# Designing a minibinder against a Pseudomonadota MPN domain-containing protein

Target sequence: MQQYSLSLDSDNLNAGALLVREADGAVRAASRKEILTVARELVNVDELHGQDLSQPRLVKDFLRLRLNAALEHEVCGLILLDSQHRLIDYLEPFRGTINQASVYPREIVKIALHRNALSVFLVHNHPSGLAEASPADIALTKHLKQALALVDVRLLDHFIVAGSTVLSMAERGLF

Starting binder sequence: MTPEEKRDFGFFLSVAFVALDDGARVSPDDLARAFRDADAFLEKGIISKAAYDAARDILTEALDDLDADSRYTLQ

In silico complex, binder last:
């Protein structure tokens, strides 16, 4: 059982706590990791539909939940946009260490063309919690921007998620 | 595009992606063809001026890489 069994008024704790029913029927407070894992699974990209996603706040709110701290490895996602910057699709095509050796420009170009995307956001998380763009992140972003430009697809931004922080590389002038 | 133009564009893209990854790995013949293909695709309206400029930047950097590699192998 979690530490919640030890310290609080049961009525007040139960009113504010998310609960887990175990296989034997016992009920306990959800751990932080369990809450974040469920939040990642429940966040709905459809909340982004109909909005001009060139404004980064909505995208950042989505990413904060989708690539939250429950992830213990790097995930690279693509947000695919139409000519009006409306969501076409969200995909997570790459996992593991994210760099030029593991993120393939030809695959991203193929995805963008297959979905008829005219612009994209690149996103990935830092499980370390460090909300900084590394030199490798900058090189990857410039590399993918060049590849996408060959087929008239714009790379609008690269977001890095570290815990609850979402860094926009475009806002920082990094590419 | 015709089926032939689609195939030629696919080859052009494959050369451009190799050039972007490591310009010294592109054969001089493929690079020369990619430059000619870019010009033809712009003239035919298959690619925009912006895509053409991006392609020329990539191919020119690969050409510079090939020249530098040649200088290093002159022993």
């Amino acid at each position: 059982m979690q530490q919640y069994s030890l310290s609080l008024d049961s009525d007040n704790l139960n009113a504010g706590a998310l609960l887990v029913r175990e296989a034997d029927g016992a009920v306990r407070a959800a751990s932080r990791k369990e809450i974040l894992t469920v939040a990642r699974e429940l966040v709905n990209v459809d909340e982004l539909h109909g909005q001009d996603l060139s404004q980064p706040r909505l995208v950042k709110d989505f990413l904060r939940l989708r690539l939250n701290a429950a992830l213990e490895h790097e995930v690279c996602g693509l947000i695919l946009l139409d000519s009006q910057h409306r969501l076409i699709d969200y995909l997570e095509p790459f996992r593991g260490t994210i760099n030029q050796a593991s993120v393939y420009p030809r695959e991203i170009v193929k995805i963008a063309l297959h979905r008829n995307a005219l612009s994209v956001f690149l996103v990935h998380n830092h499980p370390s919690g460090l909300a900084e763009a590394s030199p490798a992140d900058i090189a990857l972003t410039k590399h993918l921007k060049q590849a996408l430009a060959l087929v008239d697809v714009r790379l609008l931004d690269h977001f890095i998620v570290a815990g609850s922080t979402v860094l926009s590389m475009a806002e920082r002038g990094l590419f | 595009m015709t089926p032939e133009e689609k195939r030629d564009f696919g080859f052009f893209l494959s050369v451009a992606f190799v050039a972007l990854d490591d310009g010294a790995r592109v054969s001089p013949d493929d690079l020369a063809r990619a430059f000619r293909d870019a010009d033809a695709f712009l003239e035919k309206g298959i690619i925009s001026k912006a895509a053409y400029d991006a392609a020329r930047d990539i191919l020119t950097e690969a050409l510079d890489d090939l020249d530098a590699d040649s200088r290093y192998t002159l022993q």

Every structure and binding effect described here is a computed prediction, not a measurement.

## Candidate 1

The binder replacements are A16->F + L20->E + A50->M + A55->E. In helix 1, A16 rests against target L150, and L20 against target H143, Q146 and A147. In helix 3, A50 and A55 graze target D152 and L150, respectively.

The candidate strongly underperforms in silico, with no reliable bound arrangement. Crowding L150 or burying a charge at position 20 could be responsible. The starting design remains the template, the best design so far.

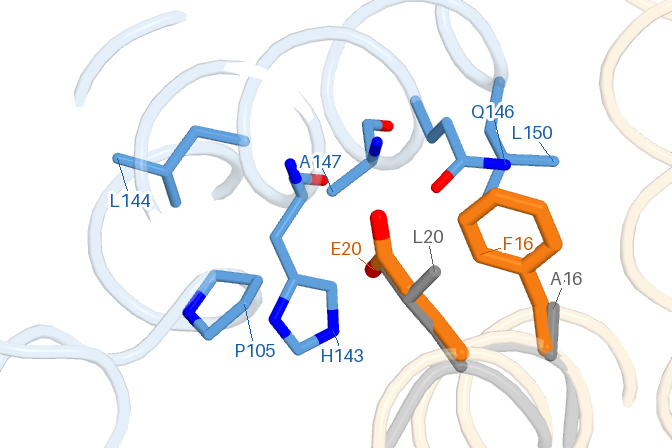
L20->E and A16->F overlaid on the template's pose near target H143, Q146, A147 and L150, with old side chains gray, new ones orange and target residues blue. In every panel, a dashed line is a polar contact in that particular model; a bond that most other predictions lack is treated as absent in the text.

## Candidate 2

F17->H + A51->P alters the helix 1 ring lying against target P105, R106, V109, A147 and L150, and a helix 3 alanine touching L150.

The predicted effect is strongly negative, and no dependable complex emerges. Histidine may be too polar for this patch, while proline may distort the helix.

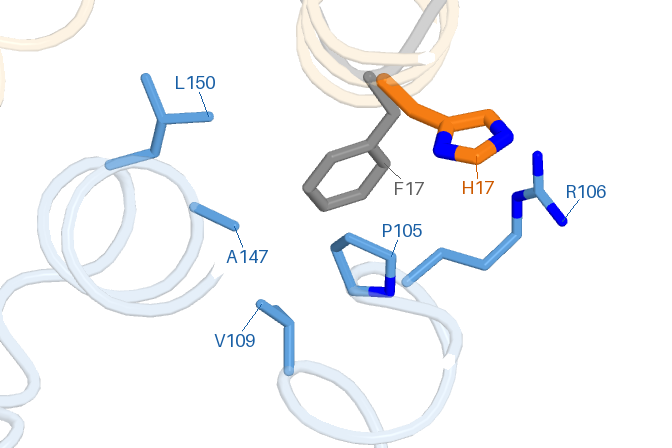
F17->H on the template's pose, beside target P105, R106, V109, A147 and L150.

## Candidate 3

Next comes D21->T + S48->V + A51->R + A55->R. D21 in helix 1 skims target H143, loop residue S48 hydrogen-bonds to target D152, and both alanines face L150.

This set is expected to reduce affinity sharply, and the pose becomes uncertain. Valine lacks serine's hydroxyl, and long, charged arginines probably fit poorly against a leucine.

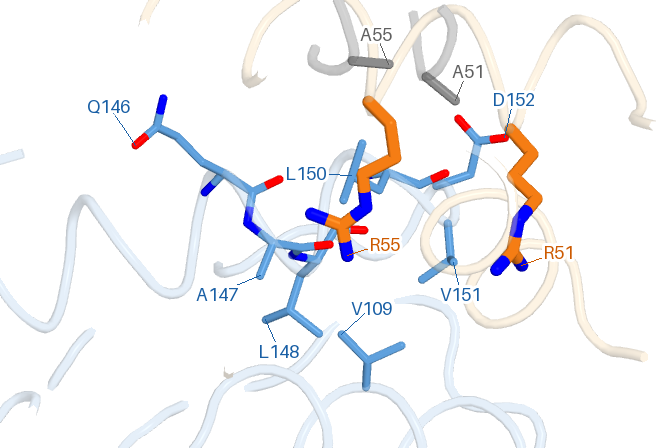
A51->R and A55->R on the template's pose, near target L150, V151 and D152.

## Candidate 4

L20->R + D21->S + A51->S + A55->I changes the pair near target H143 and the alanines beside target L150.

The candidate falls far short in silico and finds no convincing placement. Arginine may disrupt leucine's nonpolar packing, though the replacements cannot be judged separately.

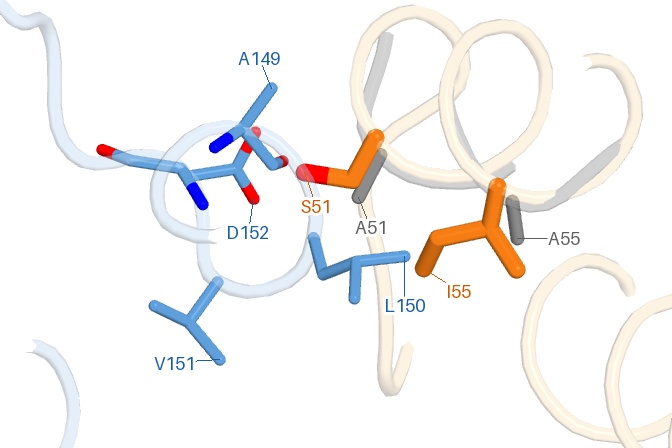
A51->S and A55->I on the template's pose, near target A149 and L150.

## Candidate 5

A51->V + A55->G involves only the helix 3 alanines facing target L150.

The predicted effect is heavily negative, with no trustworthy pose. Branched valine may crowd the contact, and flexible glycine may loosen the helix.

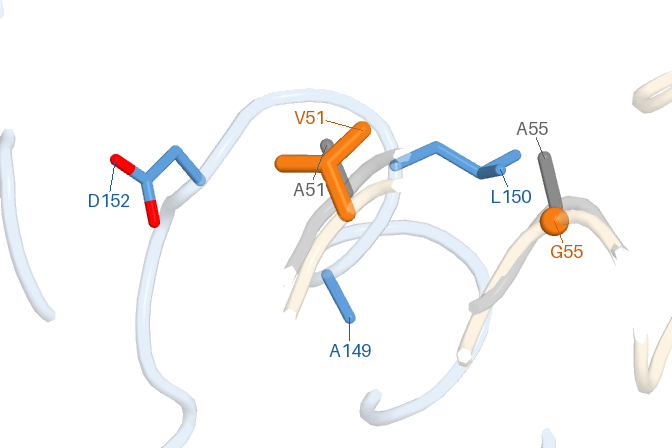
A51->V and A55->G beside target A149, L150 and D152.

## Candidate 6

L20->F + D21->L + A54->S + I58->V changes the pair near target H143 and reaches further along helix 3, where A54 meets target A149 and I58 meets Q146 and L150.

Affinity is expected to drop steeply, and docking is unresolved. Phenylalanine may be too bulky at position 20, or serine too polar against A149.

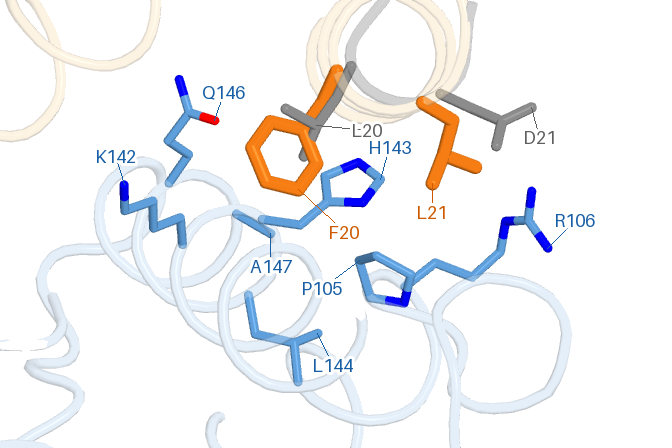
L20->F and D21->L on the template's pose, near target H143, Q146 and A147.

## Candidate 7

In L13->E + F17->L + L20->F + S48->R, the original L13 of helix 1 sits against target L150 and V151. F17 and L20 flank target A147, and S48 bonds to target D152.

The combination underperforms badly in silico, yielding no credible complex. A glutamate against nonpolar side chains is one plausible cause, but no single replacement can be blamed.

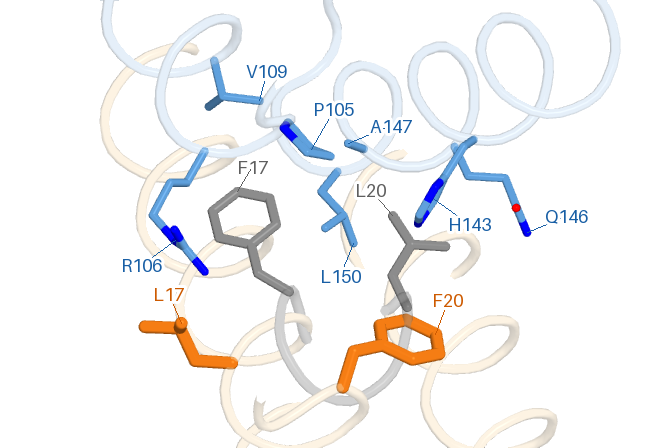
F17->L and L20->F on the template's pose, near target V109, H143, A147 and L150.

## Candidate 8

F9->V + A55->W alters two light contacts: F9 in helix 1 with target V151, and A55 with target L150.

The predicted effect is strongly negative, leaving the binder's placement uncertain. Tryptophan may not fit, or F9's ring may matter more than its faint contact suggests.

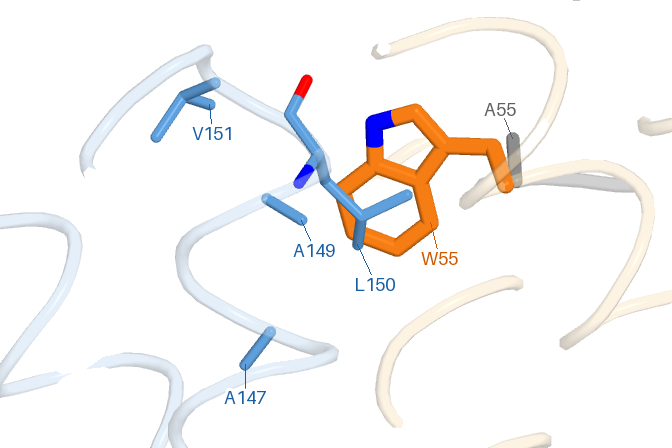
A55->W on the template's pose, near target A149 and L150.

## Candidate 9

F9->Y + F17->M changes the ring grazing target V151 and the ring spanning target P105, R106, V109, A147 and L150.

A large reduction in affinity is expected, and the template stays. Y9 brushes L150 and V151. M17 keeps V109, A147 and L150 but loses P105 and R106, while binder L13 stops packing against L150. Thinner coverage of both target helices may explain the decline.

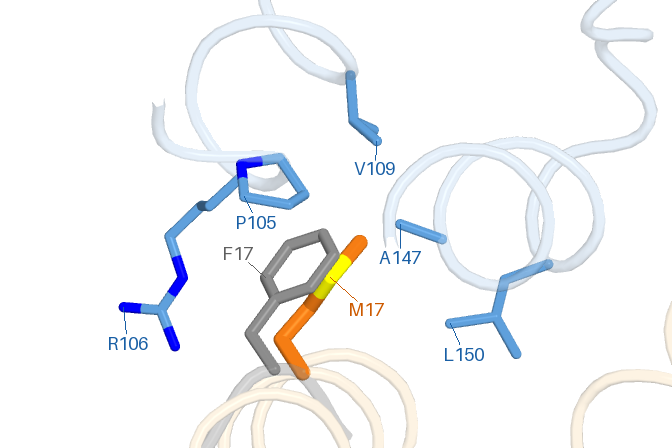
F17->M among target P105, R106, V109, A147 and L150.

## Candidate 10

F12->W + F17->L pairs a helix 1 residue lacking persistent target contact with the ring that reaches from target P105 to L150.

The candidate outperforms in silico and becomes the template, carrying both replacements forward. W12 lightly touches L150, and L17 keeps all of F17's partners except P105. Leucine may fit more snugly, or tryptophan may help cover L150. Since L17 also appears in candidate 7, its setting evidently matters.

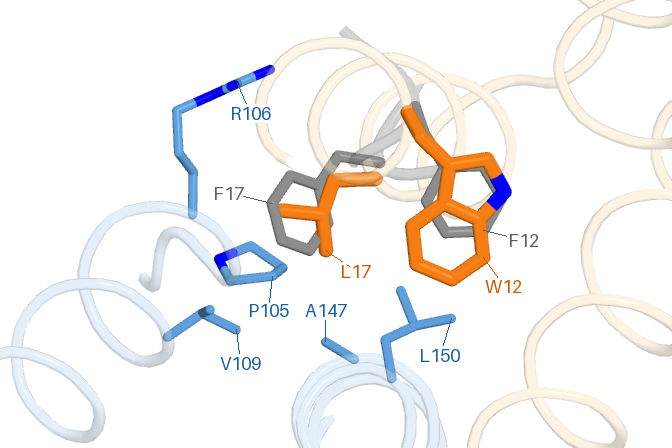
F17->L and F12->W with target R106, V109, A147 and L150.

## Candidate 11

L13->I + S14->R + L17->Q + D21->E lies entirely in helix 1. Both leucines contact target L150, S14 hydrogen-bonds to target R106, and D21 now has no lasting partner.

The predicted effect is severely negative, with no reliable pose. R14 may repel R106, and glutamine puts a polar amide into a largely nonpolar patch.

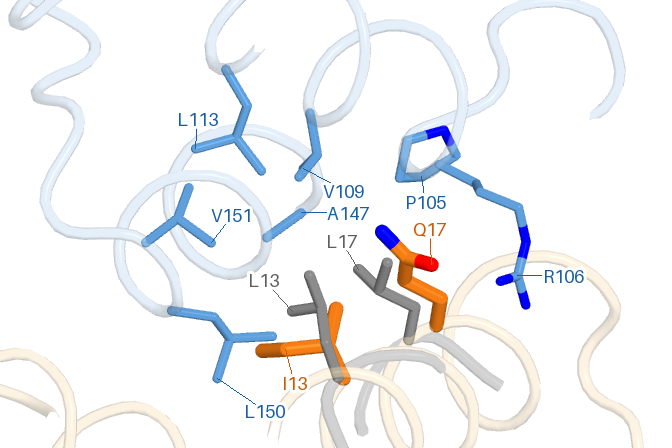
L17->Q and L13->I on the template's pose, near target V109, L150 and V151.

## Candidate 12

L20->H + A51->I replaces the leucine against target H143, Q146 and A147 and the alanine against target L150.

It greatly underperforms in silico, without a convincing complex. Isoleucine may crowd position 51, and histidine may pack less well than leucine.

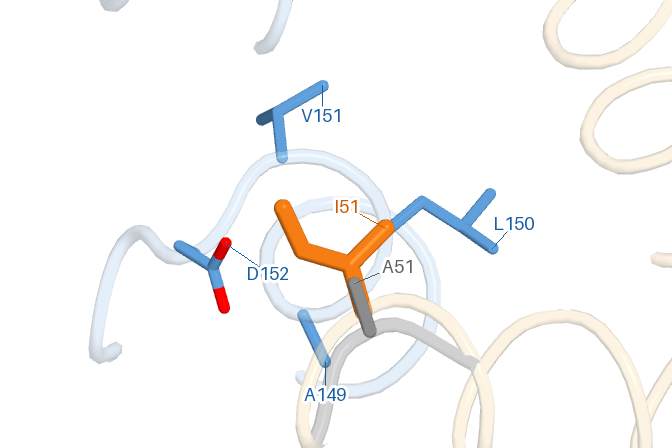
A51->I on the template's pose, near target L150 and D152.

## Candidate 13

S14->D + I58->V changes the serine bonded to target R106 and the isoleucine resting on target Q146 and L150.

The predicted effect is roughly neutral, so the template is kept. D14 only grazes target K110, the shorter V58 touches its partners lightly, and binder A51 loses its packing against L150. These thinner contacts do not explain the unchanged result.

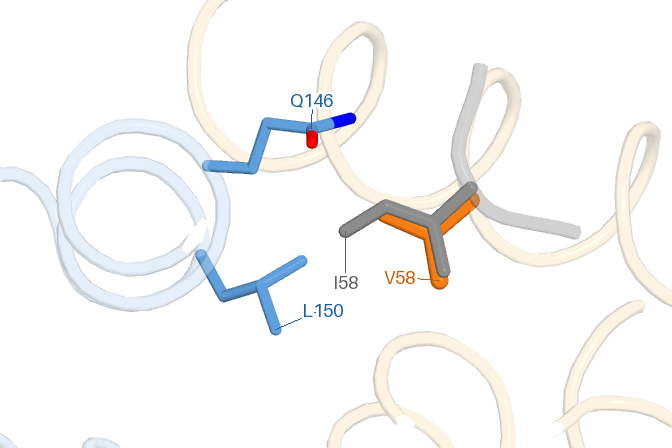
I58->V beside target Q146 and L150.

## Candidate 14

L20->Q + A51->D revisits the contacts with target H143, Q146 and A147 and with target L150.

The pair is expected to reduce affinity greatly, and no dependable pose appears. Both replacements make nonpolar contacts polar, and D51 may also repel nearby target D152.

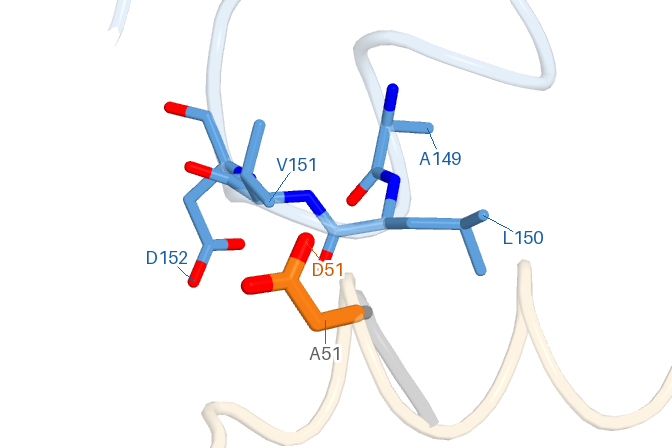
A51->D on the template's pose, near target L150 and D152.

## Candidate 15

F9->K + A50->H alters residues that skim target V151 and D152, respectively.

The candidate underperforms by a wide margin in silico, and its placement is uncertain. Such faint original contacts offer little explanation, though F9 might support the binder's own fold.

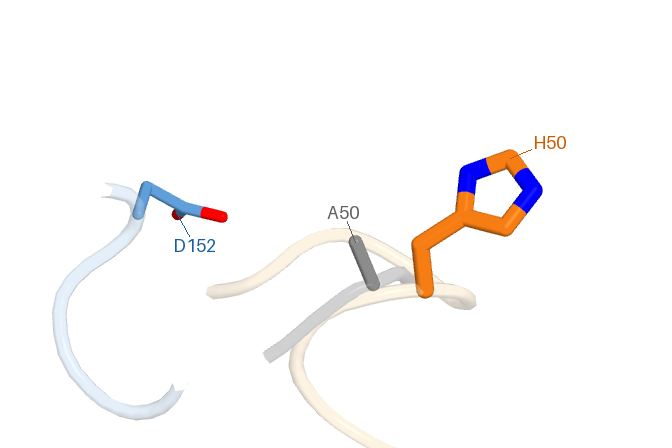
A50->H on the template's pose, beside target D152.

## Candidate 16

S14->D + V18->S + L20->I + D21->E runs along helix 1. S14 bonds to target R106, V18 grazes it, L20 lies against target H143, Q146 and A147, and D21 has no regular partner.

The set is expected to enhance affinity, and all its replacements enter the template. D14 and E21 form salt bridges with R106, and S18 hydrogen-bonds to it. E21 also bonds to R106's backbone and packs against P105 and R106, while I20 keeps leucine's partners.

Surrounding the positive arginine with acidic and polar groups probably accounts for the gain. No replacement earns the credit alone: D14 makes no such bridge in candidate 13, and E21 does not rescue candidate 11.

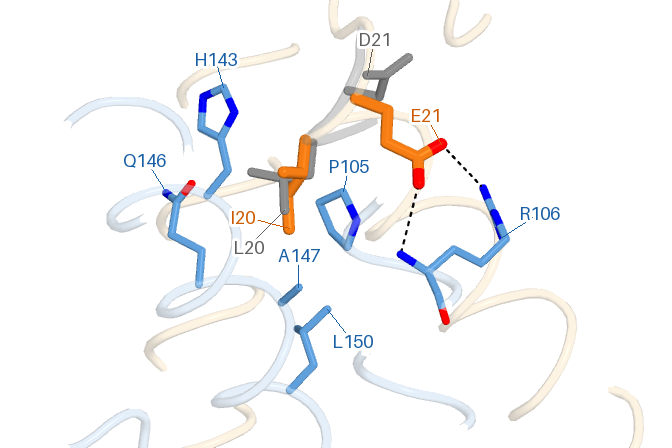
L20->I and D21->E beside target P105, R106, H143, Q146 and A147.

## What the predictions favor

Candidate 16 is the best design overall, with a confidently modelled interface. It differs from the start by F12->W + S14->D + F17->L + V18->S + L20->I + D21->E.

Final binder sequence: MTPEEKRDFGFWLDVALSAIEDGARVSPDDLARAFRDADAFLEKGIISKAAYDAARDILTEALDDLDADSRYTLQ

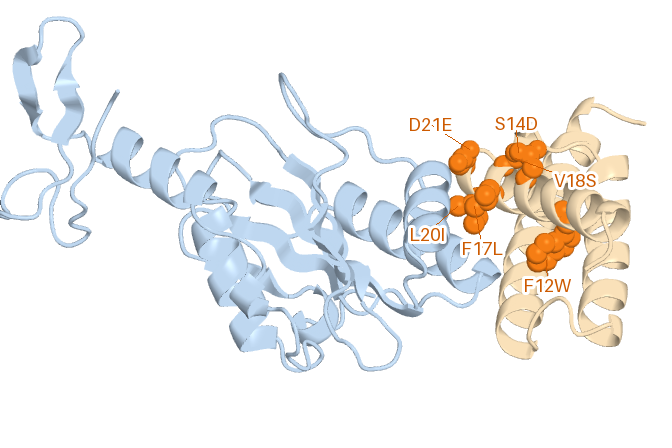
The final complex, with the target pale blue, the binder pale orange and side chains that differ from the start as orange spheres.

The predictions favor nonpolar packing around target L150, supplied by binder L13, A16, L17, A51 and I58, with A54 against target A149. Position 20 suits leucine or isoleucine against target H143, Q146 and A147. Target R106 is best met by acids at binder positions 14 and 21 and a serine at 18, while binder S48 offers a hydroxyl to target D152.

They disfavor charged or polar side chains at binder positions 13, 17 and 20, and a positive charge facing R106. F9, A50, A51 and A55 are best retained, since every candidate altering them fares far worse in silico. These cautions all come from combined replacements, so each is an inference.